A phenylalanine set in a loop between two nearby prolines is the most distinctive residue of this binding site. It belongs to the target, a metal-sulfur cluster assembly factor from a Dehalococcoidia bacterium, here paired with a helical minibinder of 67 residues.

Target sequence: MEEITKEELVEVIRAQLQDVYDPEFGFNIIELGLVYDIQVNDGVAEITMTFTTPFCPYGPALIEQTRLKVLEIPEITDVKVNITFDPPWDPRVHASEDVKLLLGMTGITSLLAGGGEDLD

Starting binder: RYEELAYLLRIVDSMRDSAAVRMLREDIEFYLDLASDPKVARQASEAEFRRFMNHLERRIRRIRAQQ

Backbone model:
């Protein structure tokens, strides 16, 4: 394999990030929908991601784990992790269907369980 | 919120230097940046911020007990 497209390399990066877990939720950062964008240019990966809340006690560790996991890819020589809170993370929008199901955030369950304790 | 984090940073600055203390300082500085941005700070509820502060204070106590 002498040539890999940017799109293929992005998908390799996305697959690697499935091994990075959010310790509060116990799901990986991809299925939680925390990774908003992946760009790669000239061996430099730029990951735009967020946390489940801005004041996440595990945030710096997640950044470092993300960086180290992507650096395992031979084609990658440097990694930049950008943290953003725009848009704010919303599991009903960003998380995978499997995560929403396990968290009780599917349609009917989400309406019944939804949000009374975290409104303020 | 910024002021509470700044207070914790002063406590950390009084602790004996170690790898754990340096990481703790860097982490608090990261959170101070977040607290200084109103568009970011307002996304956390008071309950979320209080829970976070409790984790941070516990981490400080644990590291101090090891010194």
């Amino acid at each position: 394999m002498e040539e890999i497209t940017k799109e293929e390399l992005v998908e390799v990066i996305r697959a690697q990030l499935q091994d990075v877990y959010d310790p509060e939720f116990g799901f990986n950062i991809i299925e939680l929908g925390l990774v908003y964008d992946i760009q790669v240019n000239d061996g430099v990966a730029e990951i735009t991601m967020t946390f489940t809340t801005p004041f996440c006690p595990y945030g710096p560790a997640l950044i470092e784990q993300t960086r180290l996991k992507v650096l395992e890819i031979p084609e990658i020589t440097d990694v930049k992790v950008n943290i953003t809170f725009d848009p704010p993370w919303d599991p009903r929008v960003h998380a995978s269907e499997d995560v929403k199901l396990l968290l009780g955030m599917t349609g009917i369950t989400s309406l019944l369980a939804g949000g009374g304790e975290d409104l303020d | 919120r910024y002021e509470e984090l700044a207070y914790l940073l002063r406590i950390v600055d009084s602790m004996r230097d170690s790898a754990a203390v340096r990481m703790l300082r860097e982490d608090i500085e990261f959170y101070l940046d977040l607290a200084s941005d109103p568009k970011v700070a307002r996304q956390a509820s008071e309950a979320e911020f209080r829970r976070f502060m409790n984790h941070l204070e516990r981490r400080i106590r644990r590291i101090r007990a090891q010194q």

That residue, target Phe55, initially lies among binder Leu34, Ala35, Ala44, Phe49 and Phe52. All structures here are models, so every effect on binding is a prediction rather than a measurement. Each candidate makes changes to the binder and is compared with the parent, the best design so far.

## Candidate 1: two loop residues

The changes are Arg1 to Gln and Ala44 to Asp. Arg1 only grazes target Phe55, while Ala44 rests against it. Predicted binding is weaker. Both new residues contact the ring, so the cost may lie in placing aspartate's charge beside a nonpolar surface.

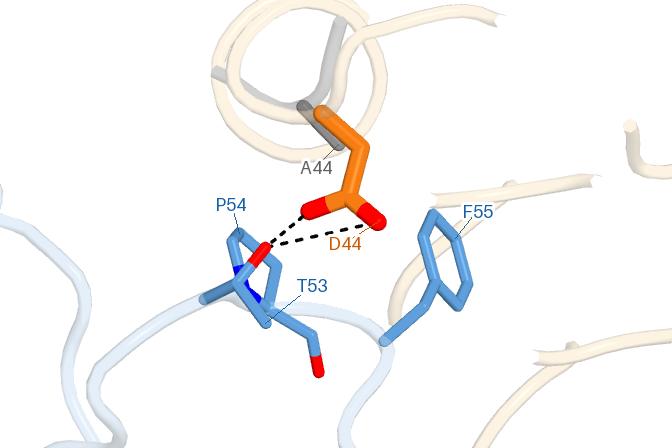
Ala44 to Asp, with the old side chain in gray, the new one in orange and target Thr53, Pro54 and Phe55 in blue. Throughout, dashed lines are the polar contacts of just the one model drawn; the text counts only contacts that most of the models share.

## Candidate 2: around target Pro54

This candidate combines Leu34 to Asn, Val40 to His and Gln43 to Phe. All three original residues touch target Pro54. Leu34 and Val40 also meet target Phe85, whose backbone forms a hydrogen bond with Gln43. The result is far inferior by the score, with no reliable bound arrangement. Making two nonpolar contacts polar while removing a hydrogen-bonding side chain is a plausible cause.

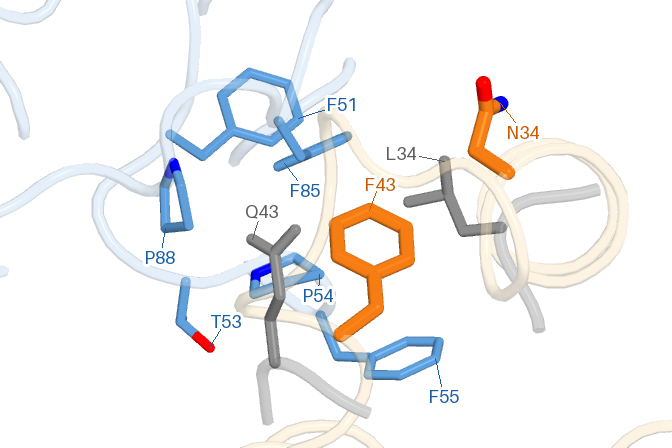
Gln43 to Phe and Leu34 to Asn, overlaid on the parent's pose near target Pro54, Phe55, Phe85 and Pro88.

## Candidate 3: smaller nonpolar side chains

Next come Phe30 to Leu, Leu34 to Val and Phe52 to Ile. In helix 2, Phe30 spans target Phe51, Pro60 and Ile63, while Leu34 and Phe52 both touch target Phe55. Predicted binding is much weaker. Val34 and Ile52 keep their partners, but Leu30 reaches only target Phe51, and binder Gln43 loses its hydrogen bond. Thinner packing may outweigh new contacts from binder Arg1 and Arg51.

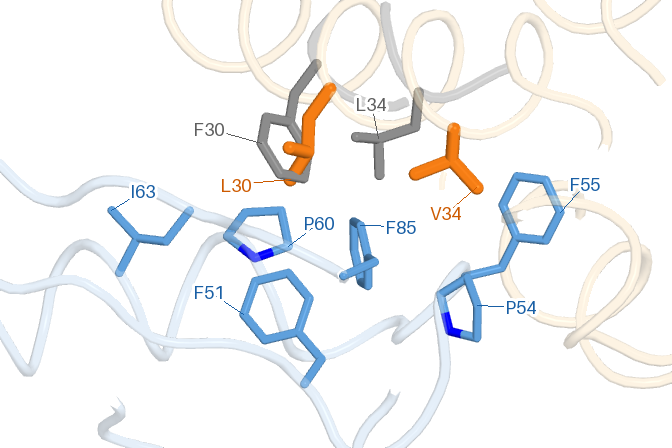
Leu34 to Val and Phe30 to Leu beside target Phe51, Phe55, Pro60, Ile63 and Phe85.

## Candidate 4: tryptophan and two lysines

Tyr31 to Trp accompanies Ala44 to Lys and Arg51 to Lys. Tyr31 hydrogen-bonds to the backbone of target Cys56 and Pro57, Ala44 adjoins target Phe55, and Arg51 has no steady partner. By the score, this candidate is far inferior. Its placement is uncertain, but the larger ring or the charge at position 44 could disturb the fit.

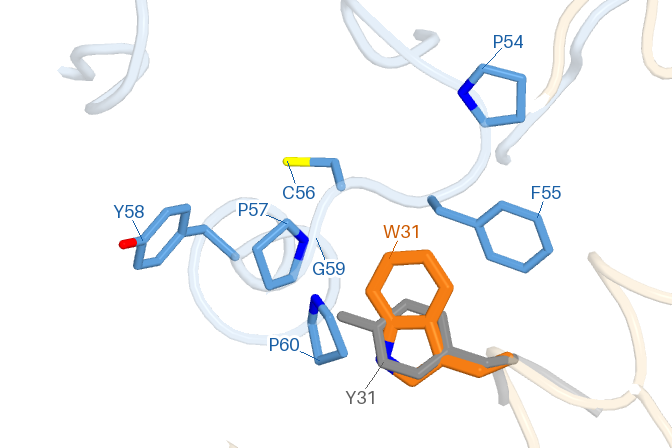
Tyr31 to Trp beside the target stretch from Pro54 to Pro60.

## Candidate 5: branching near the backbone

Here the changes are Phe30 to Ile, Ala44 to Val and Arg51 to His. Phe30 covers the patch around target Phe51, Ala44 meets target Phe55, and Arg51 lacks a lasting contact. Modeled binding is much weaker, and no trustworthy complex emerges. Isoleucine may lack the reach needed at position 30, and valine may crowd position 44.

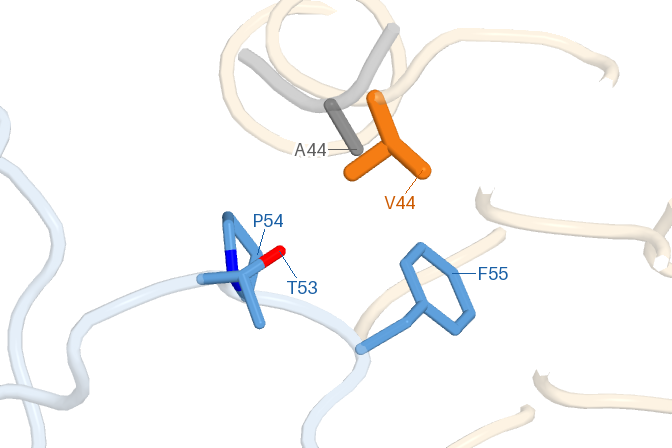
Ala44 to Val next to target Thr53, Pro54 and Phe55.

## Candidate 6: moving a charge

Glu46 to Ser and Phe49 to Glu both fall in helix 4. Glu46 has no regular contact, whereas Phe49 leans on target Phe55. The pair is far inferior by the score and cannot be positioned with confidence. The likelier culprit is the carboxylate at position 49, which replaces an aromatic contact with a group that prefers water.

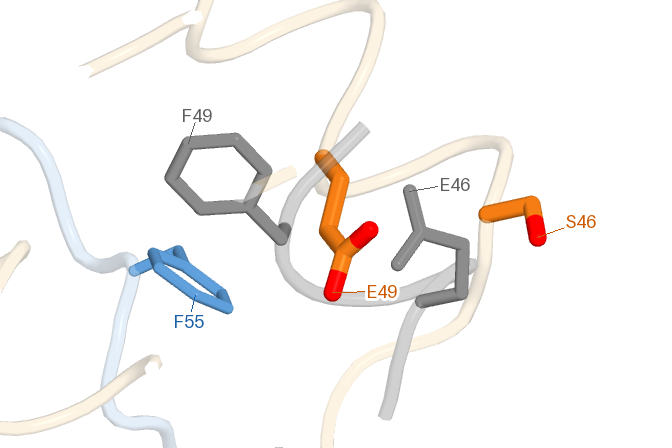
Phe49 to Glu and Glu46 to Ser, shown with target Phe55.

## Candidate 7: adjacent aromatics

This candidate carries Phe30 to Pro, Tyr31 to Leu and Ala41 to Val. Both aromatics touch target Pro60, and Ala41 just brushes target Phe55. Binding is predicted to be far weaker, with no dependable geometry. Proline lacks the backbone hydrogen that a helix uses, so it may distort helix 2 just as two rings are removed.

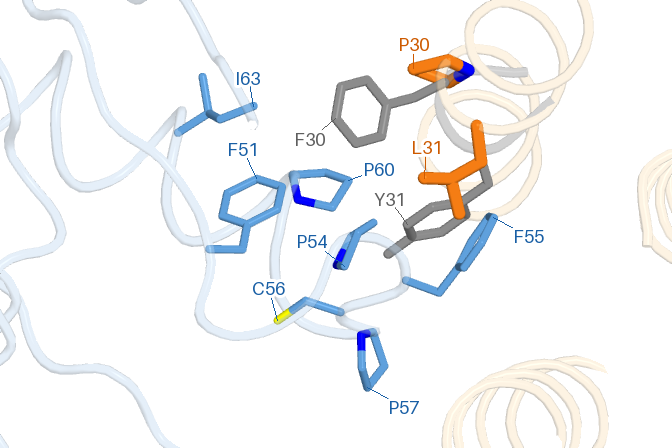
Tyr31 to Leu and Phe30 to Pro, overlaid on the parent's pose near target Phe51, Cys56, Pro60 and Ile63.

## Candidate 8: along helix 2

The changes are Glu29 to Arg, Leu32 to Met and Leu34 to Ile. Only Leu34 steadily touches the target, at Pro54, Phe55 and Phe85. Predicted binding is stronger, and this candidate becomes the parent. Ile34 keeps the same partners and the other two gain none, so the contacts do not explain the gain. Isoleucine's shape may fit better, or the other changes may act indirectly.

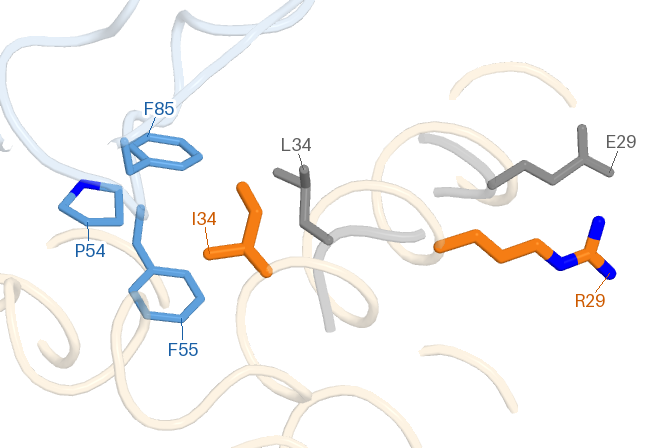
Leu34 to Ile and Glu29 to Arg, shown with target Pro54, Phe55 and Phe85.

## Candidate 9: long, flexible side chains

Ile34 to Met joins Glu46 to Lys and Phe52 to Lys. Ile34 meets target Pro54, Phe55 and Phe85, Phe52 covers target Phe55 and Pro57, and Glu46 has no steady partner. The candidate proves far inferior by the score, and its contacts cannot be assigned. A charge at the nonpolar position 52 is a likely liability, though methionine may contribute.

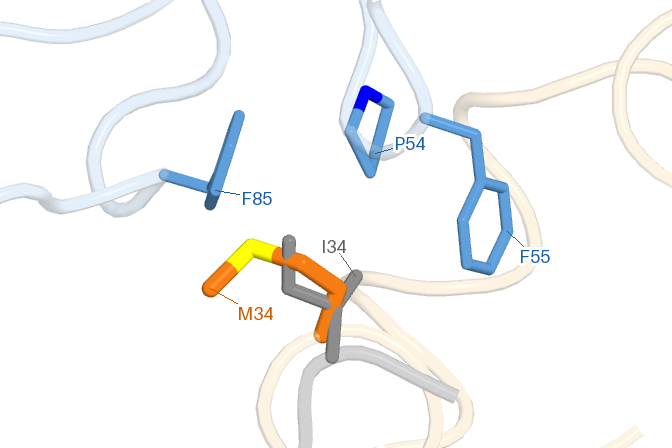
Ile34 to Met beside target Pro54, Phe55 and Phe85.

## Candidate 10: valine and two tyrosines

This set is Ala35 to Val, Ser45 to Tyr and Phe52 to Tyr. Ala35 and Phe52 border target Phe55, while Ser45 skims target Glu117. Predicted binding is much weaker, and the model settles on no clear arrangement. All three side chains grow, which suggests crowding, and the hydroxyl at position 52 may be costly to bury.

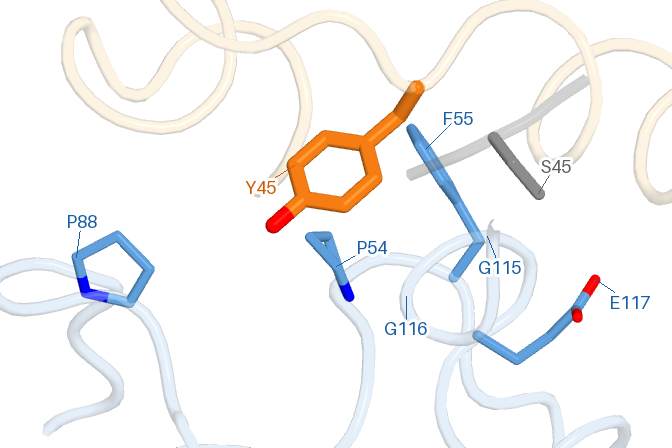
Ser45 to Tyr, shown with target Pro54, Phe55, Pro88 and Glu117.

## Candidate 11: large rings

Ala44 to Phe comes with Ser45 to Arg and Phe52 to Trp. Ala44 and Phe52 both contact target Phe55, and Ser45 scarcely reaches target Glu117. By the score the result is far inferior, without a credible bound structure. The added rings may compete for space that the target's own phenylalanine needs.

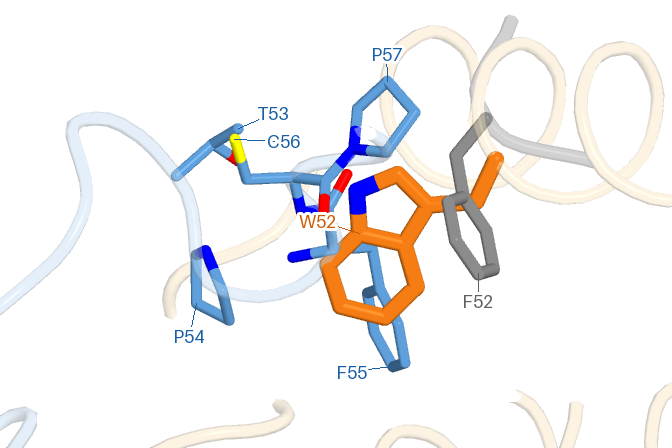
Phe52 to Trp, overlaid on the parent's pose beside target Thr53 through Pro57.

## Candidate 12: two phenylalanines

The changes are Phe30 to Met and Phe52 to Leu. In this parent, Phe30 touches target Phe51, Ile63 and Ile83, and Phe52 touches target Phe55 and Pro57. The candidate is superior by the score, and both changes carry forward.

Met30 lies against target Phe51 and Pro60, while Leu52 retains both partners. Binder Glu48 gains a hydrogen bond to target Thr53, and binder Arg1 and Tyr31 gain contact with target Phe55 as Ala41 loses it. Slimmer side chains that remain nonpolar may let the helices settle differently, though neither change is tested alone.

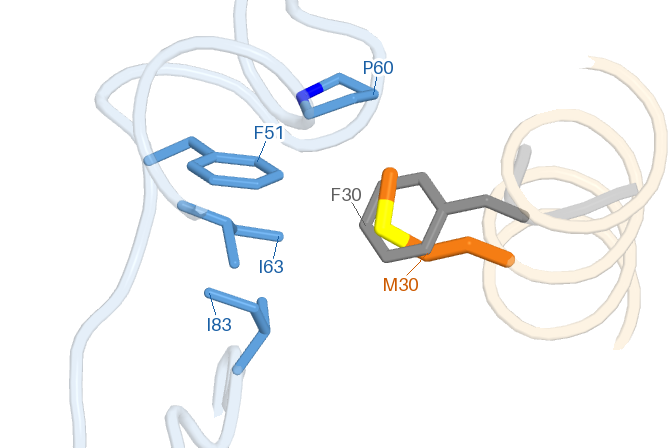
Phe30 to Met among target Phe51, Pro60, Ile63 and Ile83.

## Candidate 13: from helix 3 to helix 4

Lys39 to His is combined with Ala44 to Met and Phe49 to Leu. Lys39 has no lasting contact, while the other two adjoin target Phe55. Predicted binding is far weaker. His39 reaches target Phe85 and Asp86, and Met44 still meets target Phe55, but binder Leu49 and Arg1 lose that ring. Binder Gln43 also leaves target Pro54. The enclosure around the target loop probably loosens.

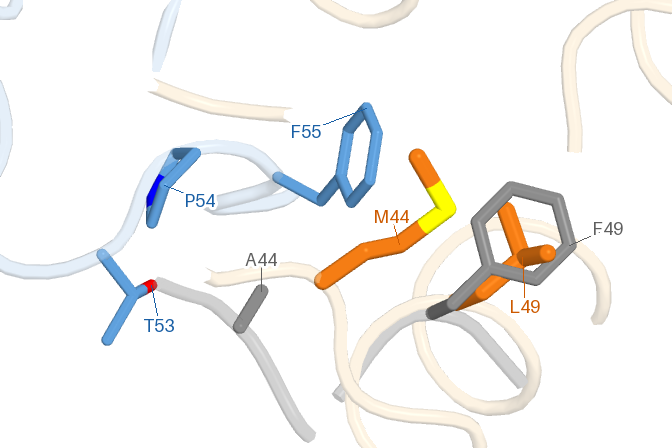
Ala44 to Met and Phe49 to Leu near target Thr53, Pro54 and Phe55.

## Candidate 14: proline and two rings

This candidate makes Arg1 to Pro, Tyr31 to Phe and His55 to Phe. Arg1 touches target Phe55, and His55 touches target Pro57. Tyr31 meets target Phe55, Cys56 and Pro60, with a hydrogen bond to the Cys56 backbone. Binding is predicted to be stronger, making this the new parent.

Phe31 keeps the packing without the hydrogen bond, and Pro1 only grazes the target. The binder's own new Phe55 covers target Pro57 and also Tyr58. That broader nonpolar contact may drive the gain, although the three changes cannot be separated.

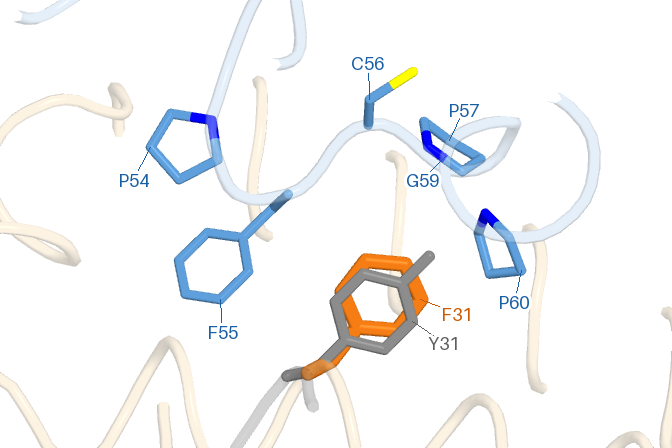
Tyr31 to Phe beside target Phe55, Cys56, Pro57 and Pro60.

## Candidate 15: two reversions and a glycine

Met30 to Phe and binder Phe55 to His restore starting residues, alongside Leu52 to Gly. Met30 touches target Phe51 and Pro60, while the other two share target Pro57. The outcome is far inferior by the score. Phe30 adds target Ile63, but His55 loses target Tyr58, and Gly52 hardly reaches the loop. Glycine probably leaves a gap and may destabilize helix 4.

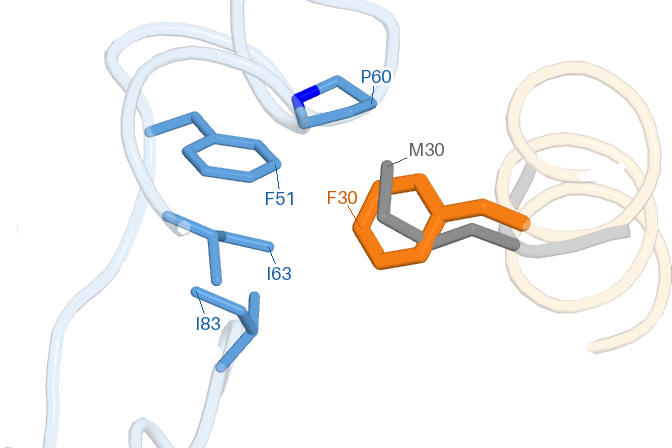
Met30 to Phe among target Phe51, Pro60, Ile63 and Ile83.

## Candidate 16: modest added bulk

The changes are Ala6 to Val, Val40 to Ile and Ala41 to Val. Ala6 has no steady partner, Val40 meets target Pro54 and Phe85, and Ala41 in this parent contacts target Phe55. Predicted binding is essentially unchanged, so the parent stays. Ile40 keeps both partners, Val41 only brushes the ring, and Val6 gains no contact. These positions seem to tolerate a little extra size.

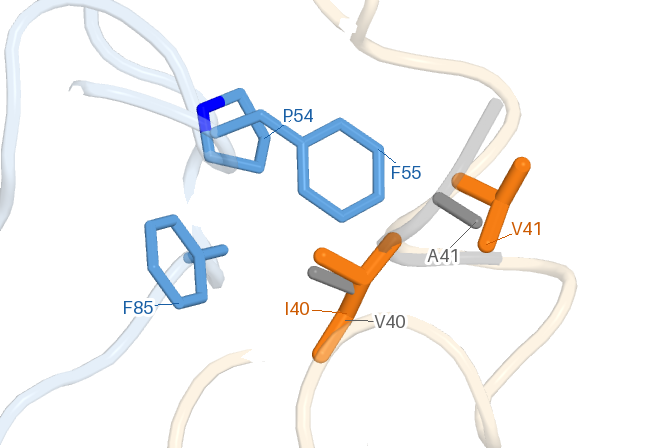
Val40 to Ile and Ala41 to Val near target Pro54, Phe55 and Phe85, with the parent overlaid on the candidate's pose.

## Candidate 17: one turn of helix 4

Glu48 to Gln is paired with Leu52 to Gly. Glu48 hydrogen-bonds to target Thr53, and Leu52 rests on target Phe55 and Pro57. Modeled binding is much weaker, with no reliable placement. As in candidate 15, removing the leucine side chain is the likely cause, though neutralizing Glu48 may add to it.

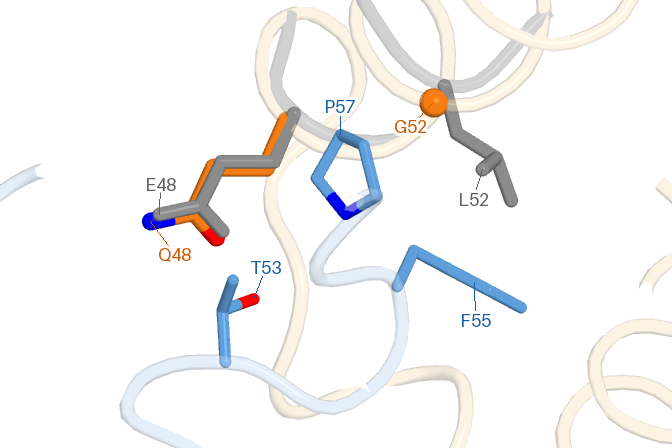
Glu48 to Gln and Leu52 to Gly, overlaid on the parent's pose beside target Thr53, Phe55 and Pro57.

## What the predictions favor

The best design is candidate 14, which is far superior to the start by the score and has a confidently modeled interface. It carries Arg1 to Pro, Glu29 to Arg, Phe30 to Met, Tyr31 to Phe, Leu32 to Met, Leu34 to Ile, Phe52 to Leu and His55 to Phe.

Final binder: PYEELAYLLRIVDSMRDSAAVRMLREDIRMFMDIASDPKVARQASEAEFRRLMNFLERRIRRIRAQQ

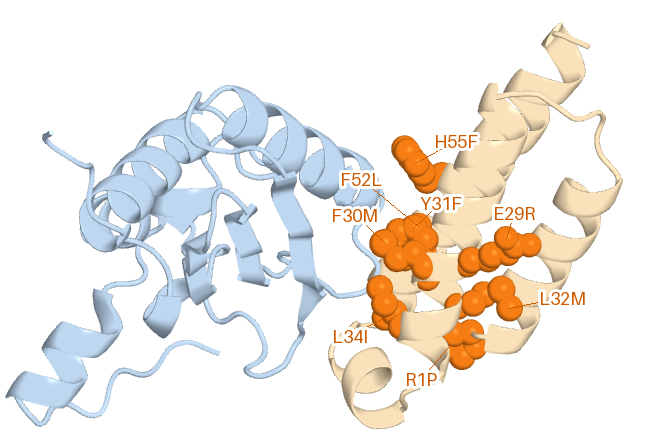
The whole final complex, with the target in pale blue, the binder in pale orange and side chains that differ from the start as orange spheres.

Because every candidate combines changes, preferences at single positions are inferences. The predictions favor a close nonpolar enclosure for target Phe55: aromatic rings at binder positions 31 and 49, medium aliphatic side chains in Ile34 and Leu52, and small alanines at 35 and 44. Around it, binder Met30 covers target Phe51 and Pro60, binder Phe55 covers target Pro57 and Tyr58, and valine or isoleucine at 40 meets target Pro54 and Phe85.

Polar contacts complete the modeled interface. Binder Gln43 hydrogen-bonds to the backbone of target Phe85, binder Glu48 hydrogen-bonds to target Thr53, and binder Arg51 forms a salt bridge with target Glu24.

The predictions argue against charges at binder positions 44, 49 and 52, anything larger than alanine at 44, and proline at 30. At position 52 they favor leucine's intermediate size over either glycine or the bulk of tyrosine and tryptophan.